Q: The target is a DUF6894 domain-containing protein from Neorhizobium.

Target sequence: MQRFYLHLNYLHDFVADPDGSEYPDLQTARFEALQGTRDLAADCLRRGEEFKLWSVRVCNADGDMLDEVFVQEALEGIIPVIAVPSASTVSTL

Starting minibinder: GSELRKEVEARREALREALAVGPEAGKEKGEEIYEFVKEEAKKIEDEEIRHEVLRALKRFLMFLQARMPRMWEEGLRKIEAILSRLQ

The two are predicted to dock like this:
């Protein structure tokens, strides 16, 4: 078990995780960051609000960034690239 | 069991009242609730339920930090639902 901090990274703001959480490894912490991002996005979708989060940064207790889960990555393959021509956007990535 | 669920429910109602005062009052109350549930969750003997509560609590914290006040009450209701299985 290691302690990881899941910080919320917005374009012009950064919101620190005050306590962190214990996970067996980085892969588990990354999975939780990804699921957390999806849950935040689901709320925005349900309420028709703009989703402003850019990424979740996975850090250790020393503040080293071990991983970063971007919103695009978290939603990839879950929301068909908008029922409009977003398929071309996926191909340009 | 159900005593913790009822304490969370009472605090969810207090959160609603704090939000009526203003967003900062609501956030302060939400942070107090986060700390309460964090400490009480440590006392849950059922490992599976404890992990579920702590995961839901992390989500609640994320909603607090994202300043999504409409989700704060829903986040607590999800914690209450998990706690209802403590019997």
């Amino acid at each position: 078990m290691q302690r990881f901090y899941l910080h919320l990274n917005y374009l012009h703001d950064f919101v620190a995780d005050p306590d962190g959480s214990e996970y067996p490894d980085l892969q588990t912490a990354r999975f939780e960051a990804l699921q957390g991002t999806r849950d935040l996005a689901a709320d925005c979708l349900r309420r028709g609000e703009e989703f402003k989060l850019w990424s979740v940064r996975v850090c250790n207790a020393d503040g080293d960034m071990l991983d970063e889960v971007f919103v695009q990555e978290a939603l990839e393959g879950i929301i068909p690239v908008i029922a409009v021509p977003s398929a071309s956007t996926v191909s340009t990535l | 069991g159900s005593e913790l669920r009822k304490e969370v429910e009472a605090r969810r109602e207090a959160l609603r009242e704090a939000l009526a005062v203003g967003p900062e009052a609501g956030k302060e109350k939400g942070e107090e609730i986060y700390e309460f549930v964090k400490e009480e969750a440590k006392k849950i003997e059922d490992e599976e339920i404890r992990h579920e509560v702590l995961r839901a609590l992390k989500r609640f914290l994320m909603f607090l930090q994202a300043r999504m006040p409409r989700m704060w009450e829903e986040g607590l209701r999800k914690i209450e639902a998990i706690l209802s299985r403590l019997q």

A: All structures and binding changes here are computer predictions, not measurements.

Q: Does R70L+K78T increase binding, decrease it or leave it unchanged?

A: Predicted binding decreases, so the start remains the incumbent. Binder Arg70 lies against target Arg47 and forms a salt bridge with target Glu49, which leucine cannot do. Binder Lys78 has no steady contact. The candidate has no reliable pose, leaving its contacts unknown.

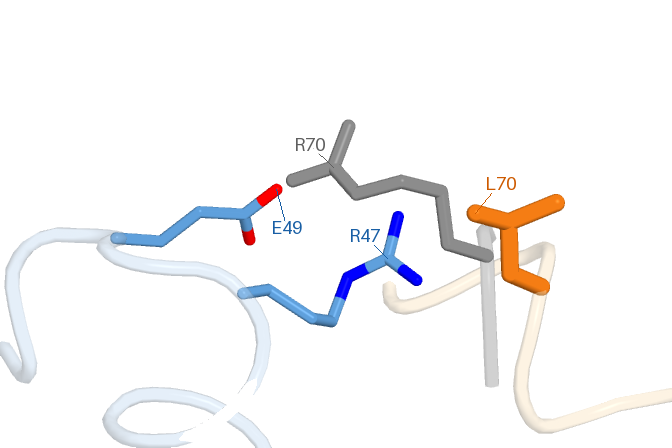
R70L beside target Arg47 and Glu49, with the old side chain gray, the new one orange and target residues blue. In every panel, a dashed line is a polar contact in that particular model; a bond that most other predictions lack is treated as absent in the text.

Q: What would you expect K38Q+Q65I to do to binding?

A: Probably weaken it. Binder Lys38 pairs with target Asp19, while binder Gln65 touches target Val15 and hydrogen-bonds to the Ala16 backbone. Losing either the charge or the hydrogen bond could be responsible.

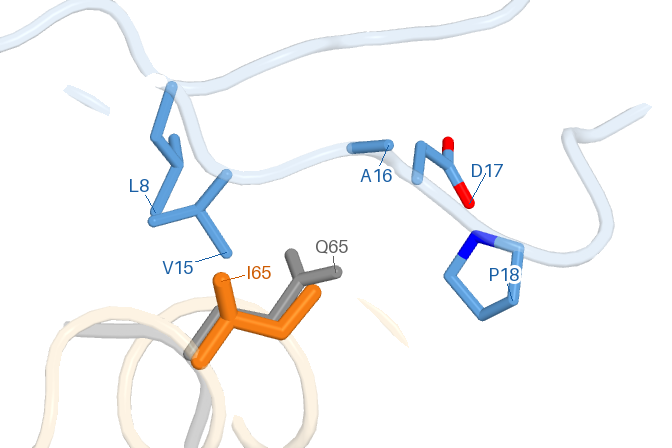
Q65I laid onto the incumbent's pose, near target Val15 and Ala16.

Q: Is complex formation favoured or disfavoured by L61V+Q65F?

A: Disfavoured, in the prediction. Leu61 and Gln65, on binder helix 3, meet the target's Val15 to Pro18 stretch. Valine may fall short of Pro18, or phenylalanine may crowd it, but neither can be placed confidently.

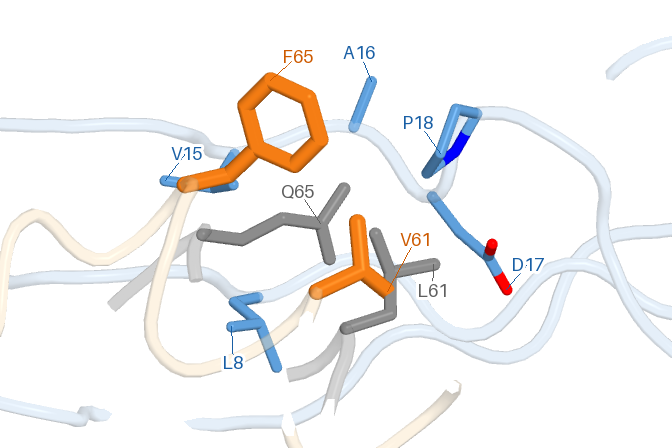
L61V+Q65F beside target Val15, Ala16 and Pro18.

Q: If the binder carried K38N+E74Y, would binding get stronger?

A: No, it is predicted to weaken. Binder Lys38 on helix 2 and Glu74 on helix 4 form salt bridges with target Asp19 and Arg47, respectively. Neutral replacements can preserve neither, which may explain the decline.

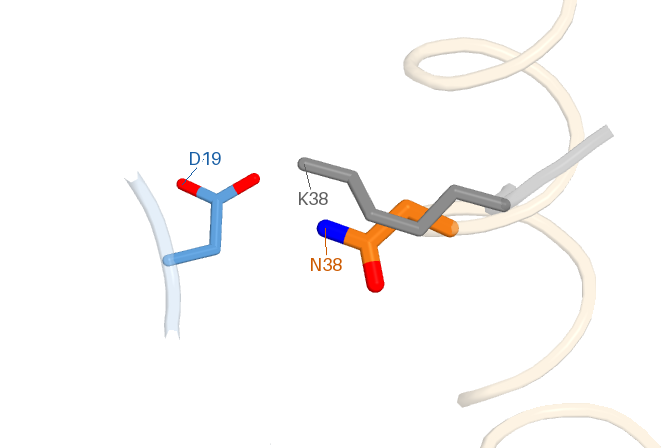
K38N beside target Asp19.

Q: How does binding shift, if at all, with R59K+Q65M?

A: Predicted binding hardly shifts, and the incumbent stays. Binder Arg59 bridges target Glu32 and Asp39, and lysine keeps that charge. Methionine might trade binder Gln65's hydrogen bond for nonpolar contact, although the pose is uncertain.

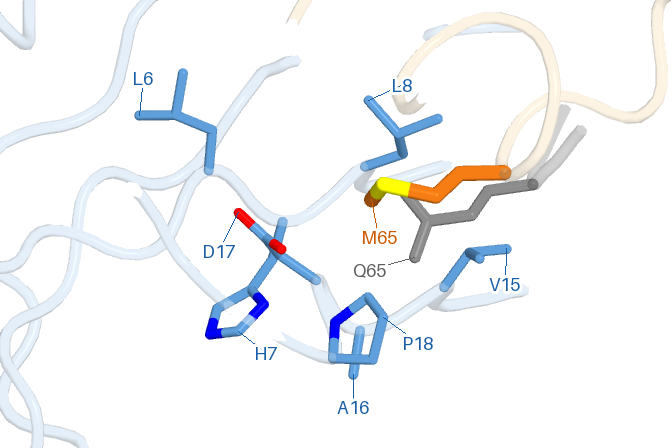
Q65M near target Leu8, Val15 and Ala16.

Q: Does L61F+M68Y give the target a stronger partner than the incumbent?

A: No, a weaker one is predicted. Binder Leu61 rests on target Pro18, and the binder's loop residue Met68 on target Leu40 and Phe51. Rigid aromatic rings may fit these spots less easily.

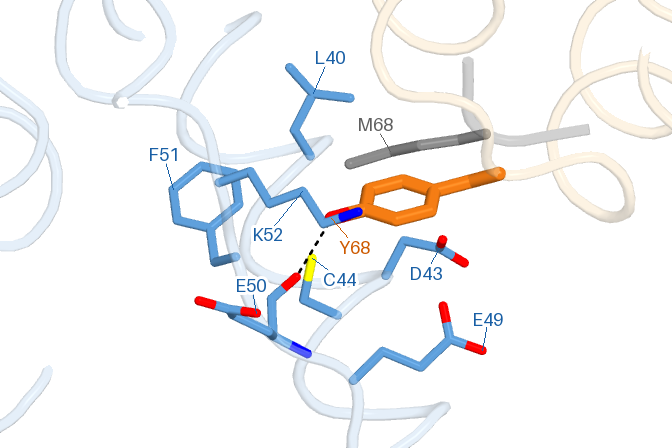
M68Y near target Leu40, Asp43 and Phe51.

Q: How would you classify the effect of L61Y+M71Y?

A: As a decrease in modelled binding. Tyrosines replace binder Leu61, against target Pro18, and binder Met71, against target Asp43. Bulk may again be the problem, but no dependable pose shows it.

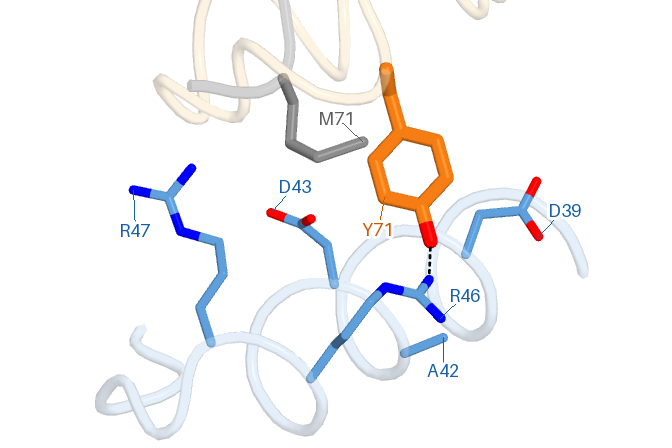
M71Y near target Asp39, Asp43 and Arg47.

Q: What do you expect from Q65L+M71L?

A: Much stronger predicted binding, making this the new incumbent. Binder Leu65 gives up the backbone hydrogen bond but touches target Pro18 as well as Val15. Binder Leu71 keeps target Asp43 and adds Leu40. Elsewhere, binder Lys58 gains target Ser21, binder Leu61 eases off target Pro18, and binder Glu35 no longer sits near the like-charged target Asp19.

Leucine plausibly suits these nonpolar patches, though neither mutation earns the credit alone. Isoleucine, phenylalanine and methionine at 65 bring no gain in their candidates, so shape or the accompanying mutation probably matters.

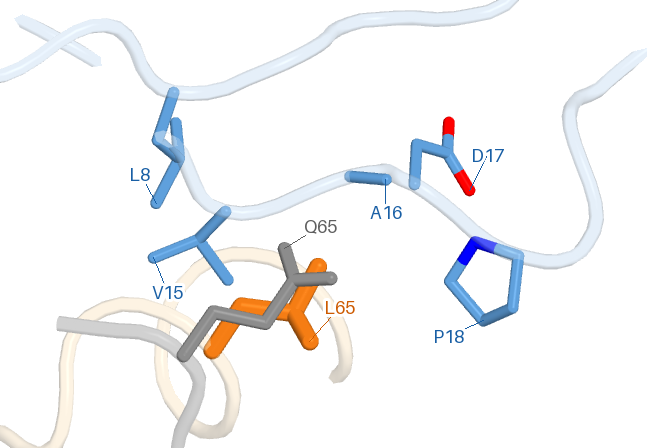
Q65L beside target Leu8, Val15 and Pro18.

Q: Does R55K+R59L favour or disfavour the complex?

A: It strongly disfavours the modelled complex. On binder helix 3, Arg55 touches target Tyr23, and Arg59 pairs with target Glu32 and Asp39. Putting leucine between those acids is the likelier cost, although R55K may contribute.

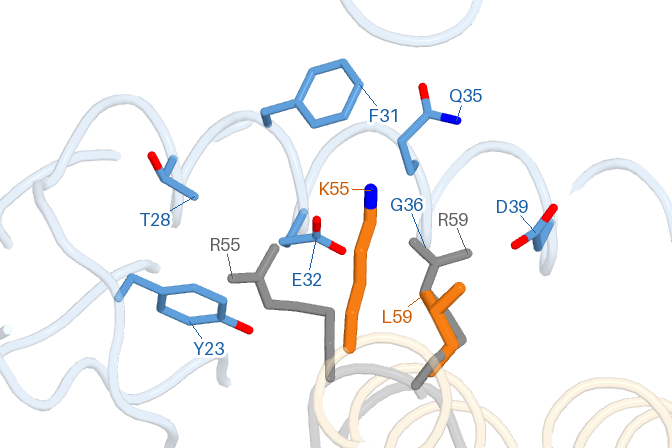
R55K+R59L near target Tyr23, Glu32 and Asp39.

Q: Would M62Y+L65G make binding stronger?

A: No, it is predicted to weaken sharply. Binder Met62 nestles against target Leu6, Gly36 and Leu40, where tyrosine may not fit. Glycine removes the side chain covering target Val15 and Pro18 and could loosen the binder's helix.

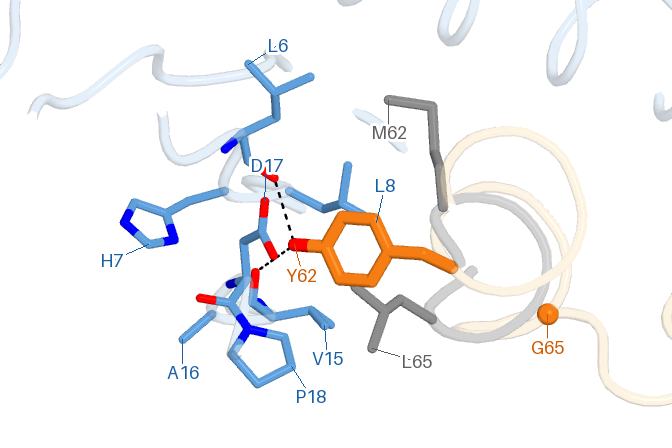
M62Y+L65G near target Leu6, Val15 and Pro18.

Q: Which way, if any, does binding shift with A66M+L71H?

A: Far downward, by prediction. Binder Ala66 and Leu71 both touch target Leu40. Methionine may overfill alanine's space, while the more polar histidine may cover that leucine poorly.

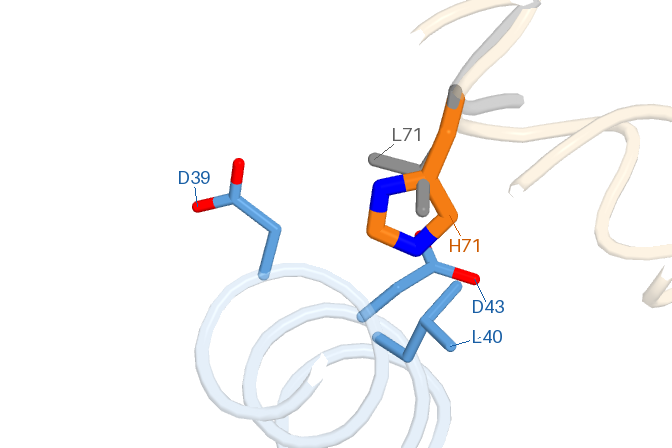
L71H laid onto the incumbent's pose, beside target Asp39, Leu40 and Asp43.

Q: Is the K58R+L65K candidate a stronger partner?

A: No, it is computed to be far weaker. Binder Lys58 pairs with target Asp17 and touches Ser21, and arginine retains its charge. Lysine at 65 puts a charge by nonpolar target Val15 and Pro18, the more suspect change, though the new contacts are unknown.

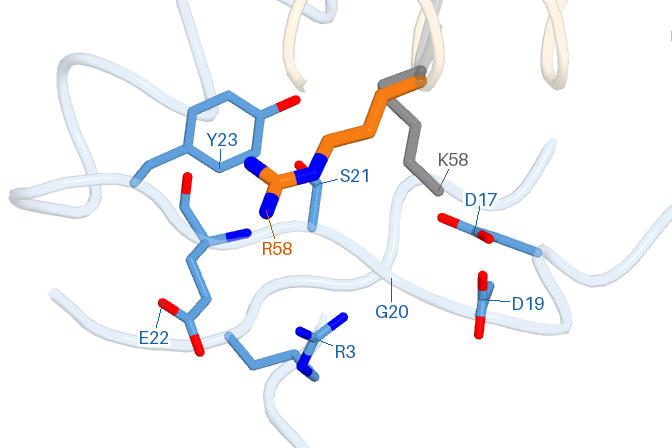
K58R laid onto the incumbent's pose, near target Asp17 and Ser21.

Q: Is binding increased, decreased or unchanged by L61K+F63Y?

A: Increased in the prediction, and both mutations join the incumbent. Binder Leu61 only grazes the target's acidic loop, whereas Lys61 forms salt bridges with target Asp17 and Asp19 and hydrogen-bonds to Ser21 and the Gly20 backbone. Binder Tyr63 keeps phenylalanine's contacts with target Asp39 and Leu40, adding a hydrogen bond to Asp39.

Meanwhile, binder Lys58 trades its bridge to target Asp17 for Tyr23 and the Glu22 backbone. Both mutations supply partners for acidic groups, so either could drive the gain.

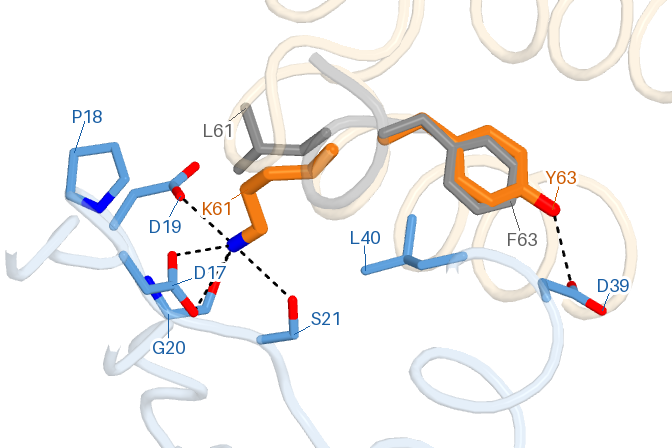
L61K+F63Y with target Asp17, Asp19, Ser21 and Asp39.

Q: What should K27L+E74R do to binding, if anything?

A: It is expected to strengthen it, and this candidate becomes the incumbent. Position 27, on binder helix 2, has no steady target contact before or after. Binder Glu74 by now only brushes target Arg46, and Arg74 puts a like charge near it. These contacts do not explain the gain.

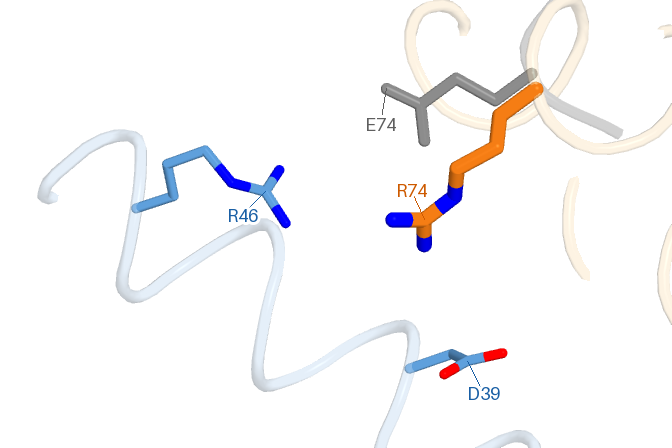
E74R near target Asp39 and Arg46.

Q: Is complex formation favoured by Y63L+A66M?

A: It is heavily disfavoured in the prediction. Leucine cannot make binder Tyr63's hydrogen bond to target Asp39, and methionine may crowd target Leu40. Both candidates carrying A66M fare badly, but neither isolates it.

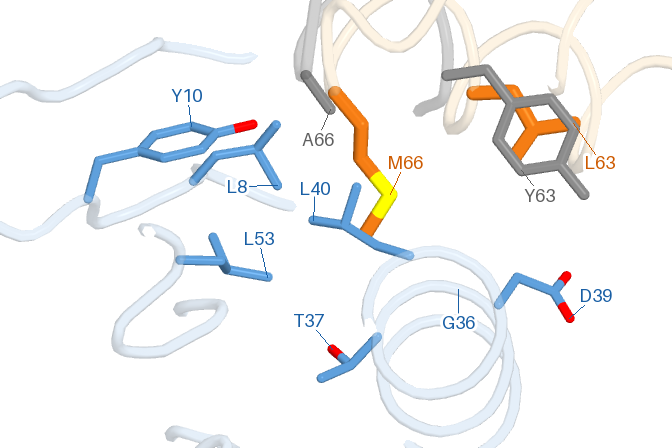
Y63L+A66M near target Gly36, Asp39 and Leu40.

Q: With K61L+L71M, would binding get stronger?

A: No, predicted binding weakens greatly. Restoring these starting residues removes the binder's Lys61 charge from target Asp17 and Asp19, and its Leu71 from target Leu40. That suggests at least one of the two matters considerably.

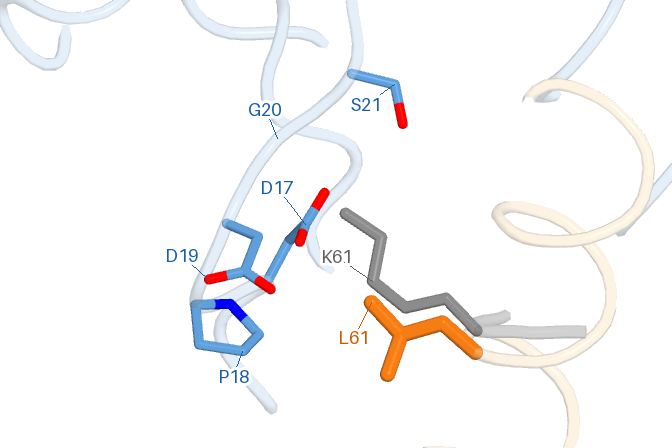
K61L beside target Asp17, Asp19 and Ser21.

Q: Which design is best overall?

A: The one carrying K27L+L61K+F63Y+Q65L+M71L+E74R, with a confidently modelled interface and far better predicted binding than the start.

Final sequence: GSELRKEVEARREALREALAVGPEAGLEKGEEIYEFVKEEAKKIEDEEIRHEVLRALKRFKMYLLARMPRLWERGLRKIEAILSRLQ

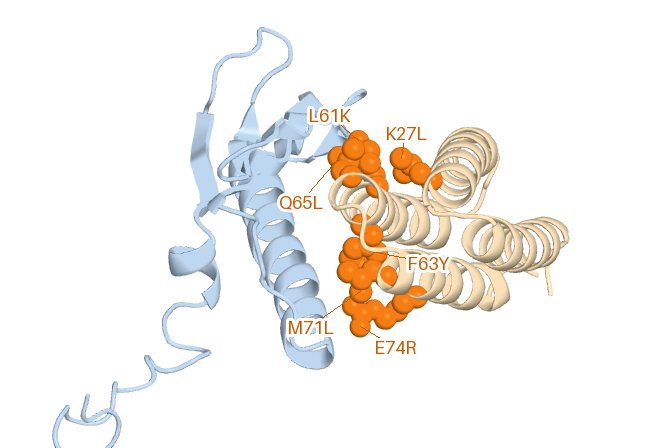
The final complex, with the target pale blue, the binder pale orange and mutated side chains as orange spheres.

Q: What does this target want from a binder?

A: The predictions favour positive side chains facing its acids: binder Lys38 and Lys61 at the target's Asp17 to Asp19 loop, and binder Arg59 between target Glu32 and Asp39. Binder Tyr34 and Tyr63 add hydrogen bonds to those patches. They also favour modest nonpolar side chains, with binder Leu65 on target Leu8 and Val15, and binder Met62, Ala66, Met68 and Leu71 around target Leu40.

Because the mutations come in pairs, individual lessons are inferences. Still, the predictions argue against neutralising binder positions 38 or 59, placing aromatic rings at 61, 62, 68 or 71, enlarging 66, or putting glycine or lysine at 65.